The target was a cupin domain-containing protein from Lichenihabitans.

Target sequence: MSVVVSPVPIAVAKTGVPLTLAPIVPEWVVSGAPVARNAILSHSKDWTAFTMEWDCTTGEFDWFYDLDETVHILEGSVILDDGHGPARHLGVGDIVFFPAGSRVRWRVETYVHKLAFFRQPFPKAMSFGLKVTRRLNRMARSAMGRAPASSGKAKGVA

Starting nanobody, numbered sequentially rather than by an antibody scheme: QVQLVESGGGLVQPRGSLRLSCAASGFTSNIFFMSWYRQAPGKEREMVSTIELRDGATNYSDSVKGRFTISRDNAKNTVYLHMNSLKPEDTAVYYCNALGMSGNPWGQGTQVTVSS

Here is the predicted structure of the unmutated complex.
Amino acid sequence: MSVVVSPVPIAVAKTGVPLTLAPIVPEWVVSGAPVARNAILSHSKDWTAFTMEWDCTTGEFDWFYDLDETVHILEGSVILDDGHGPARHLGVGDIVFFPAGSRVRWRVETYVHKLAFFRQPFPKAMSFGLKVTRRLNRMARSAMGRAPASSGKAKGVA
Amino acid sequence: QVQLVESGGGLVQPRGSLRLSCAASGFTSNIFFMSWYRQAPGKEREMVSTIELRDGATNYSDSVKGRFTISRDNAKNTVYLHMNSLKPEDTAVYYCNALGMSGNPWGQGTQVTVSS
């Protein structure tokens, strides 16, 4: 069965791409000599969200999050401590979300390999404006039985 | 960790040109994208242009395509925005932003004013 041609192409990536050295901020390293590497796999059209592959060797460090980050462990393990309860051990298949503003102690005993999804958070006022614009556009589309011009989401490329 | 300093703003006549600079300092090794945003009075901040530092890929908003060019000098940790054919609607504070593993800092902004 054939499909309709998409107006924009999808981006397909496979894990296991070559990774580039990506040193951890030296002031964040607590112990050891962790060697970190990463590669960007894809990004949103407005460059506010992206997918990354990352790995890291033995070491202990603090990570300070400015972006929302979702992690899926592909290989190895890590111990994470955000100071809210006991430290947590994550292994293959586990998923963790790091909200922007969080600080987490990472301890890598041997090796960890992850897939990560990042997004730039919007302030609450900006998010509210986008929701109102989308509601008004939906109302305009239905009022006369005609399709409206476009959604408000398309205004101002980020 | 990373500090961004913009420069190059000023007053210019319509159809004129300016070059903005954004110099990054501190721990810059994990910056993936550098971008220019702008904010006109009473309006929301909007993306103008982005460059991926590793491969040089660029993106532009529709309002500036063909008039503005973003470029990089990785040795100096600096990106540039070359603005040509300037219009009064380009009047705004222009902000530099970096996006990477180590943070998402913003610069202080530089004013661009296009007057008749």
């Amino acid at each position: 069965m054939s499909v309709v041609v998409s107006p924009v192409p999808i981006a397909v990536a496979k894990t296991g791409v070559p990774l580039t050295l990506a040193p951890i901020v030296p002031e964040w390293v607590v112990s050891g000599a962790p060697v970190a590497r990463n590669a960007i796999l894809s990004h949103s059209k407005d460059w506010t969200a992206f997918t990354m592959e990352w790995d890291c060797t033995t070491g202990e460090f603090d990570w300070f999050y400015d972006l929302d980050e979702t992690v899926h462990i592909l290989e190895g393990s890590v111990i994470l401590d955000d100071g809210h309860g006991p430290a947590r051990h994550l292994g293959v298949g586990d998923i963790v979300f790091f909200p922007a503003g969080s600080r987490v102690r990472w301890r890598v005993e041997t090796y960890v390999h992850k897939l990560a999804f990042f997004r730039q958070p919007f302030p609450k006022a900006m998010s509210f404006g986008l929701k109102v614009t989308r509601r008004l556009n939906r109302m305009a589309r239905s009022a006369m039985g005609r399709a409206p011009a476009s959604s408000g989401k398309a205004k101002g490329v980020a | 960790q990373v500090q961004l300093v913009e420069s190059g703003g000023g007053l210019v006549q319509p159809r004129g040109s300016l070059r903005l600079s954004c110099a990054a300092s501190g721990f810059t090794s994990n910056i993936f994208f550098m971008s220019w945003y702008r904010q006109a009075p009473g309006k929301e901040r909007e993306m103008v242009s982005t460059i991926e530092l590793r491969d040089g890929a660029t993106n532009y908003s529709d309002s500036v395509k063909g008039r503005f060019t973003i470029s990089r000098d990785n040795a100096k940790n600096t990106v540039y925005l070359h603005m040509n054919s300037l219009k009064p609607e380009d009047t705004a504070v222009y902000y530099c932003n970096a996006l990477g593993m180590s943070g998402n800092p913003w610069g202080q902004g530089t004013q661009v004013t296009v007057s008749s």

All structures and effects on binding described here were predicted by computation, not measured.

## Design 1: L99V

The CDR3 substitution L99V was predicted to diminish binding. Leucine had rested against target F50 and L67, whereas valine reached only F50. The nanobody shifted, and its F33 lost target H43 and F50 while its N59 lost target W47. Valine is also hydrophobic, but was probably too short to span this patch.

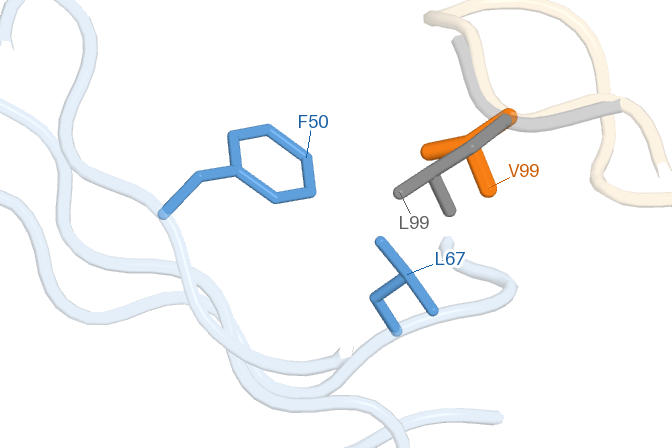
L99V beside target F50 and L67, with the old binder laid onto the new pose, the old side chain gray, the new one orange and target residues blue. Only one of the repeated predictions is pictured each time, with dashes for its possible hydrogen bonds; the discussion ignores those that don't recur across predictions.

## Design 2: F32Y+G100P

F32Y+G100P came out far behind the starting sequence in the prediction. In CDR1, F32 had lain against target N38, I40, F50 and M52, while G100 in CDR3 had only grazed target L67. The variant could not be placed reliably. A hydroxyl in a mostly nonpolar site or a proline constraining the loop could each have been responsible.

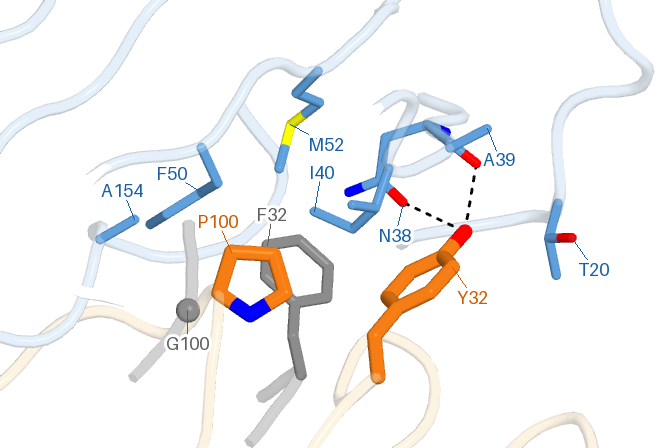
F32Y+G100P with target residues including N38, I40, F50 and M52.

## Design 3: F33V+G103E

Together, F33V+G103E were predicted to boost binding. F33 in CDR1 had touched target H43, W47 and F50, and valine kept only W47. In CDR3, E103 brushed target D66, as glycine had, and also W28.

The nanobody settled differently: its F32 and L99 gained target W47, and framework Y37 hydrogen-bonded to the backbone of target D46. In exchange, F32 lost target N38, and binder N59 lost its hold on target K45 and W47. The smaller valine may have let its neighbours gather around the tryptophan, though neither substitution was tested alone. This design became the parent sequence.

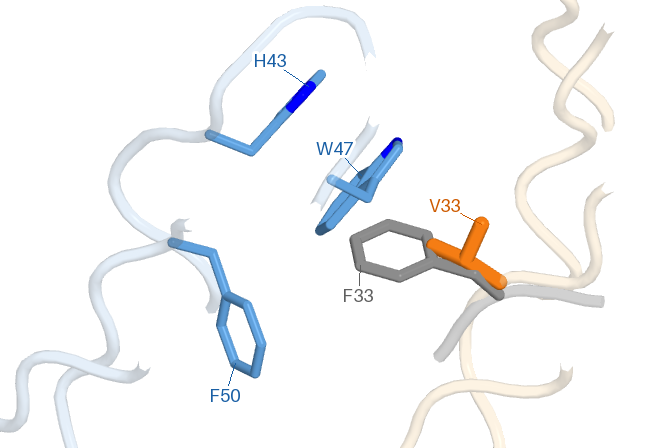
F33V beside target H43, W47 and F50.

## Design 4: F32Y+R54L

Predicted binding diminished sharply with F32Y+R54L. Tyrosine kept target I40 and M52 and formed a hydrogen bond to N38, but gave up W47 and F50. In CDR2, R54 had hydrogen-bonded to target N38, which a leucine side chain cannot do, and L54 found no lasting partner. The new hydrogen bond apparently did not compensate for the combined losses.

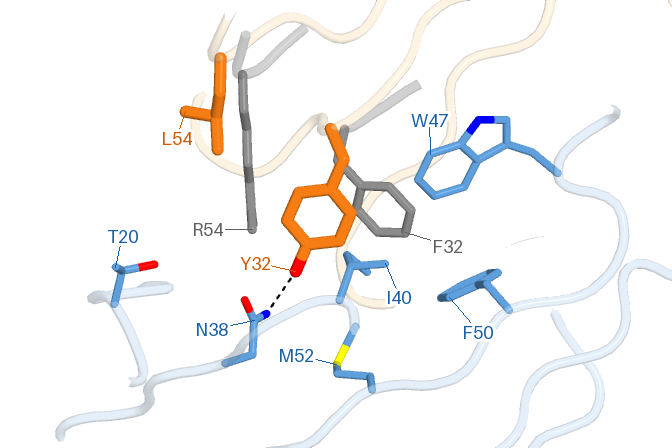
F32Y+R54L among target T20, N38, I40, W47, F50 and M52.

## Design 5: L99H+N104K

The prediction put L99H+N104K far behind the parent sequence. L99 had contacted target W47, F50, L67 and Q120. N104, also in CDR3, had touched target L67 and hydrogen-bonded to Q120 and, through its own backbone, to D66. No dependable arrangement emerged for the variant. Polar histidine may have suited the hydrophobic patch poorly, or the long, charged lysine may have upset the hydrogen bonds.

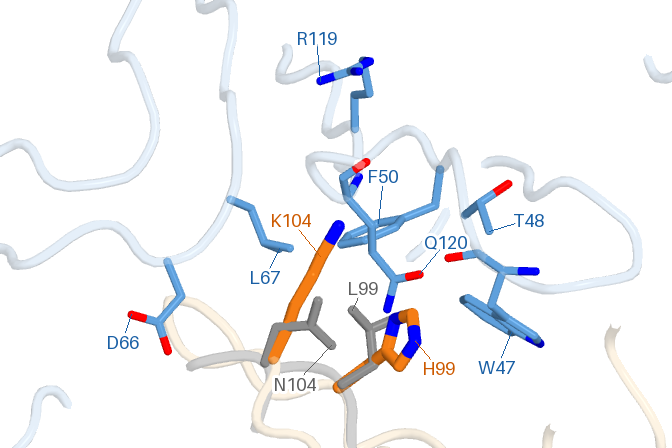
L99H+N104K laid onto the earlier pose, near target W47, F50, D66, L67 and Q120.

## Design 6: L99G

L99G alone was predicted to diminish binding greatly. Glycine has no side chain to replace leucine's contacts with target W47, F50, L67 and Q120, and the modelled complex became uncertain. Together with L99V, this suggested that the site needed enough nonpolar bulk, although extra loop flexibility may also have contributed.

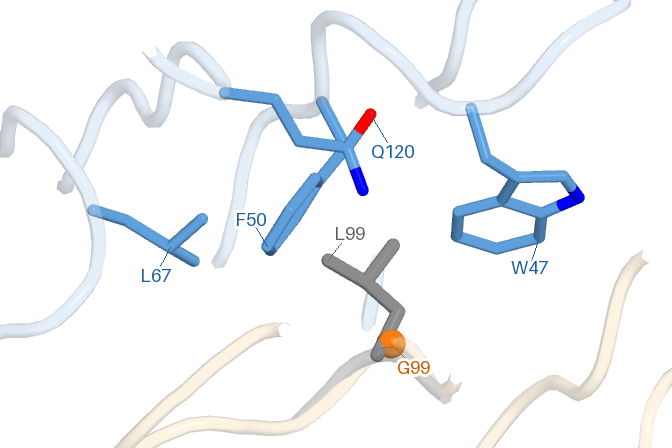
L99G laid onto the earlier pose, with target W47, F50, L67 and Q120.

## Design 7: S102D

With S102D in CDR3, the design came out behind in the prediction. Serine had sat against target W28 and W63, hydrogen-bonded to the backbone of F64, and paired backbone to backbone with D66. Aspartate touched only target V25 and W28. As the nanobody moved, its N97 and L99 lost target Q120, and L99 also lost target L67. A small hydroxyl probably fitted against the target backbone better than a carboxylate, especially near acidic D66.

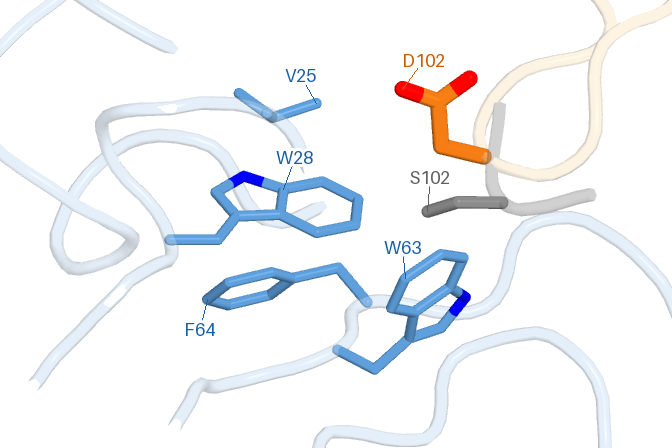
S102D beside target V25, W28, W63 and F64.

## Design 8: E52Q

E52Q left predicted binding essentially unchanged. This CDR2 position leaned on target W47 with either side chain, suggesting that its negative charge mattered little. The pose shifted and binder F27 gained target P23 and I24, but without a clear benefit, and the parent sequence was retained.

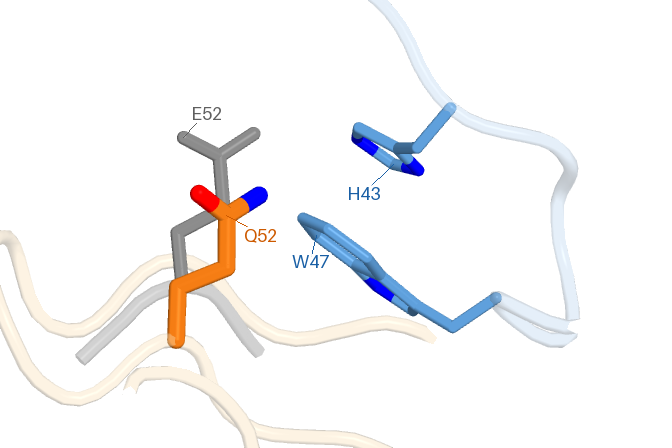
E52Q next to target H43 and W47.

## Design 9: N97D+S102D

N97D+S102D fell far behind in the prediction. At the base of CDR3, N97 had hydrogen-bonded to target Q120, while aspartate made no consistent contact. D102 touched target V25, W28 and W63 but lacked serine's bonds to F64 and D66, and binder L99 again lost target L67 and Q120. The setback exceeded that of S102D alone, suggesting an added cost from N97D.

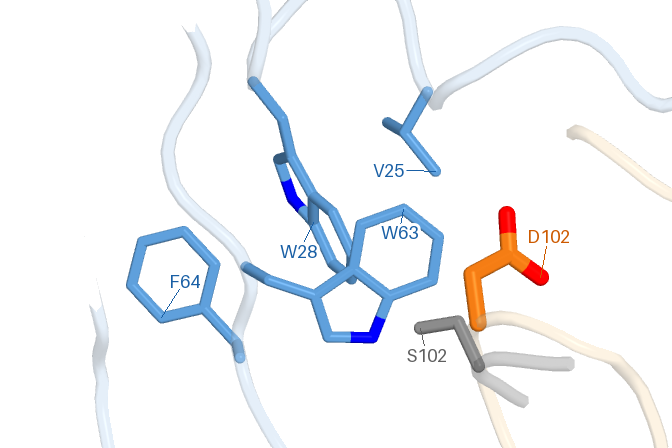
S102D with target V25, W28, W63 and F64.

## Design 10: F32W

F32W was predicted to diminish binding. Tryptophan met the same target residues as phenylalanine: I40, W47, F50 and M52. The nanobody moved, however, separating its L99 from target Q120 and its M101 from target N38. The larger ring may have preserved its own contacts at the expense of those in CDR3.

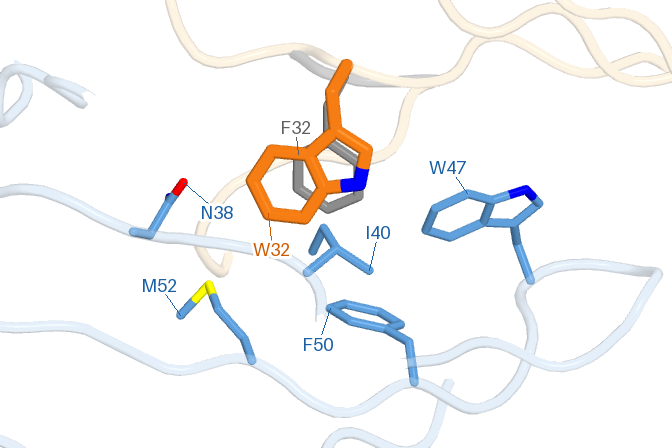
F32W among target N38, I40, W47, F50 and M52.

## Design 11: D55N+M101E

D55N+M101E came out ahead in the prediction and became the parent sequence. Position 55 in CDR2 had no stable target contact before or after. In CDR3, M101 had rested against target N38, M52, W54 and W63; glutamate kept M52 and W63 and hydrogen-bonded to N38. Elsewhere, binder F32 traded target W47 for N38, and binder N97 and L99 lost target Q120.

Glutamate plausibly suited this mixed site because its methylene groups can lie against nonpolar neighbours while its tip accepts hydrogen bonds. Its contribution could not be separated from that of D55N.

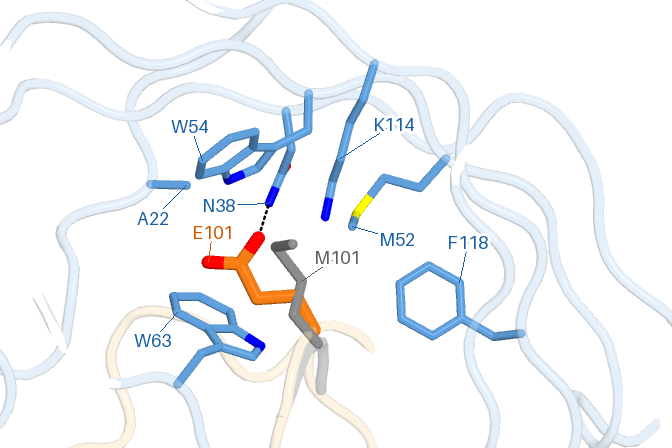
M101E with target residues including N38, M52, W54 and W63.

## Design 12: R54Y+L99Y

R54Y+L99Y was predicted to diminish binding severely. In the parent sequence, R54 had hydrogen-bonded to target N38, and L99 had nestled among target W47, F50 and L67. The variant gave no trustworthy pose, so loss of the arginine's bond and crowding by Y99 both remained possible explanations.

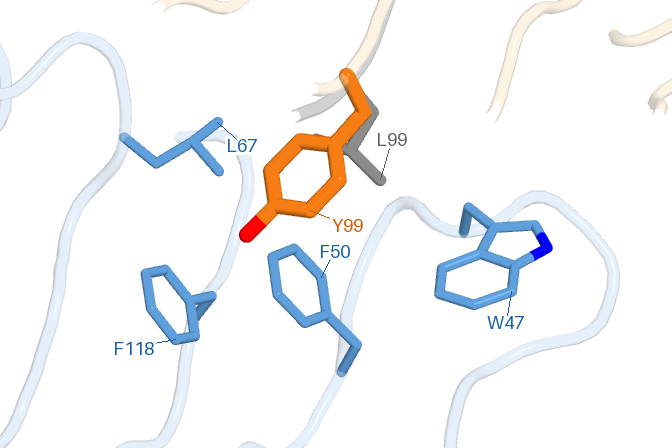
L99Y laid onto the earlier pose, among target W47, F50, L67 and F118.

## Design 13: E52F

The prediction placed E52F far behind the parent sequence. Glutamate had lain against target W47, but with phenylalanine the nanobody's position became uncertain. Aromatic rings can stack on tryptophan only if space and geometry allow. Since glutamine had been tolerated, this position seemed to prefer a flexible, polar side chain.

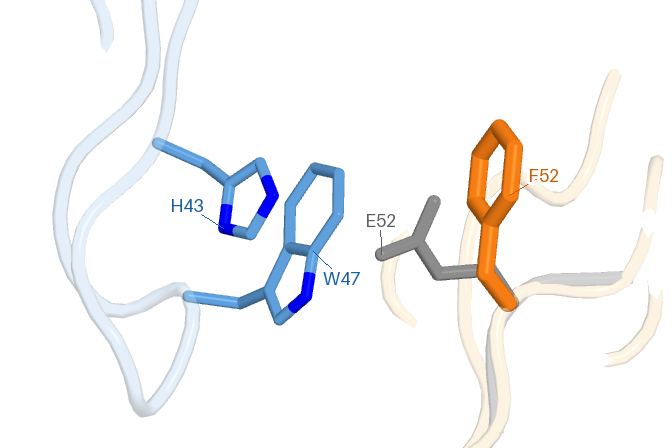
E52F laid onto the earlier pose, beside target H43 and W47.

## Design 14: R54S+N97Y

With R54S+N97Y, predicted binding was greatly diminished. Serine lost arginine's hydrogen bond to target N38. N97 had only skimmed target Q120 in this parent sequence, and tyrosine did little more, brushing L67 and Q120. The nanobody shifted, and its F27 in CDR1 lost target I24, V25 and P26. Either substitution could have driven that rearrangement.

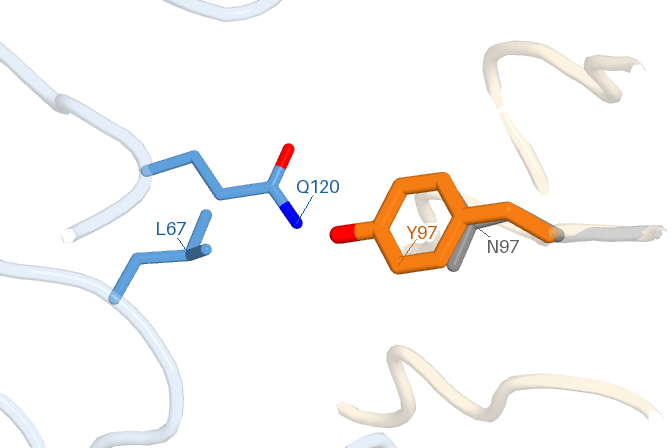
N97Y near target L67 and Q120, with the old binder laid onto the new pose.

## Design 15: F32L

F32L was predicted to boost binding and was carried into the parent sequence. Leucine kept target I40 and M52 while releasing N38 and F50. In the adjusted pose, binder R54 reached target T20, binder N97 regained its hydrogen bond to target Q120, and binder E101 added one to target W54. Set against F32W, this suggested that a smaller hydrophobic residue let the surrounding loops seat better.

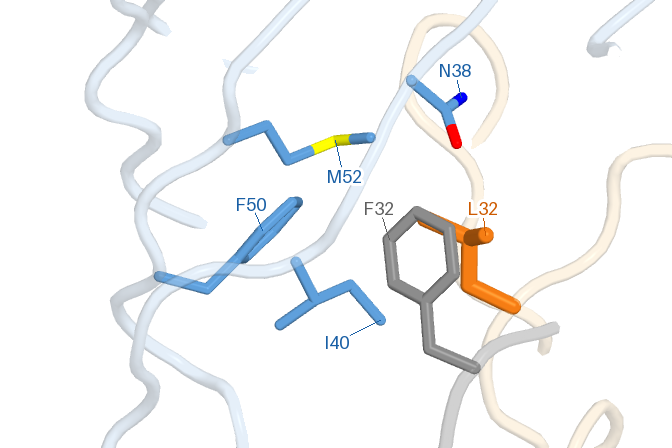
F32L beside target N38, I40, F50 and M52.

## Design 16: L99I+E101F

L99I+E101F came out far behind in the prediction. Isoleucine, which branches nearer the backbone than leucine, held target W47 and F50 but missed L67, as valine had. F101 touched target A22, M52 and W63 but could not replace glutamate's hydrogen bonds to N38 and W54. Binder S102 also lost its bond to the backbone of target F64. Both altered shape and lost polarity may have contributed.

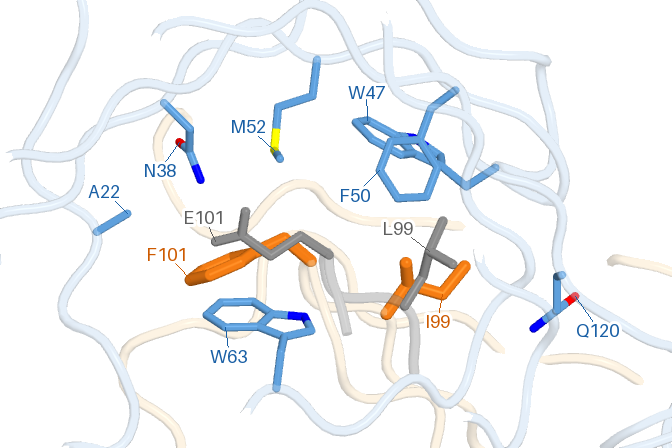
L99I+E101F with target residues including A22, N38, W47, F50, M52 and W63.

## Design 17: E52F

On the parent sequence now carrying L32, E52F was again predicted to diminish binding sharply. Glutamate had still contacted target W47, and the variant again had no reliable placement. Reducing the bulk at binder position 32 apparently did nothing to accommodate this ring.

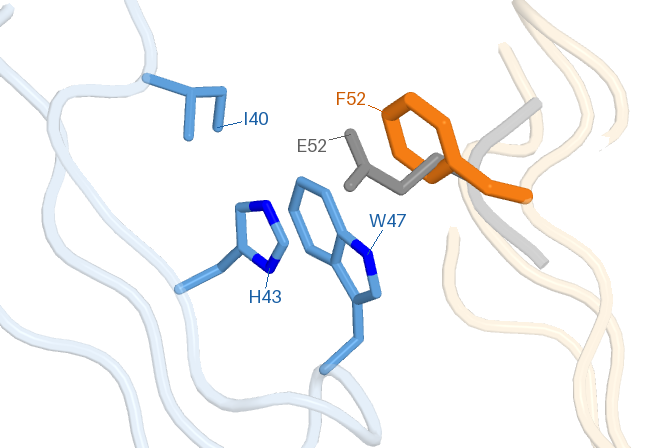
E52F near target I40, H43 and W47.

## What the predictions favored

The best sequence was design 15, carrying F32L+F33V+D55N+M101E+G103E. It came out far ahead of the starting nanobody in the prediction, with a confidently modelled interface.

Final sequence: QVQLVESGGGLVQPRGSLRLSCAASGFTSNILVMSWYRQAPGKEREMVSTIELRNGATNYSDSVKGRFTISRDNAKNTVYLHMNSLKPEDTAVYYCNALGESENPWGQGTQVTVSS

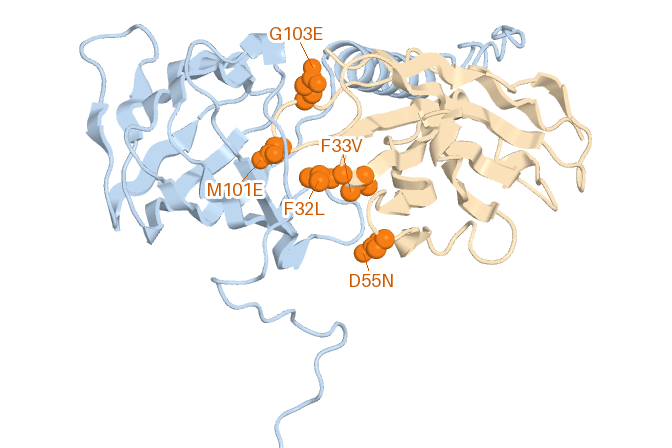
The final complex, with the target pale blue, the binder pale orange and side chains that differ from the start as orange spheres.

The predictions favored moderately sized aliphatic side chains against the target's hydrophobic surface: binder L32 on target I40 and M52, binder V33 on target W47, and binder L99 across target W47, F50 and L67. Every design that replaced L99 fell behind.

Around these, they favored hydrogen-bonding side chains: binder R54 and E101 at target N38, E101 also at target W54, binder S102 along the backbone of target F64 and D66, and binder N97 and N104 at target Q120. Binder position 52 accepted glutamate or glutamine. Binder F27 and N30 extended the modelled interface along the target stretch from A22 to P26, while framework Y37, Y60 and D62 engaged target K45 and D46.

The predictions argued against shortening binder L99, or placing tryptophan at 32, phenylalanine at 52 or aspartate at 102. Support for V33, R54, E101 and N104 was less direct, since those positions changed only in pairs. Overall, the predictions favored compact hydrophobic contacts with the neighbouring hydrogen bonds preserved, and disfavored every design that introduced a new aromatic residue.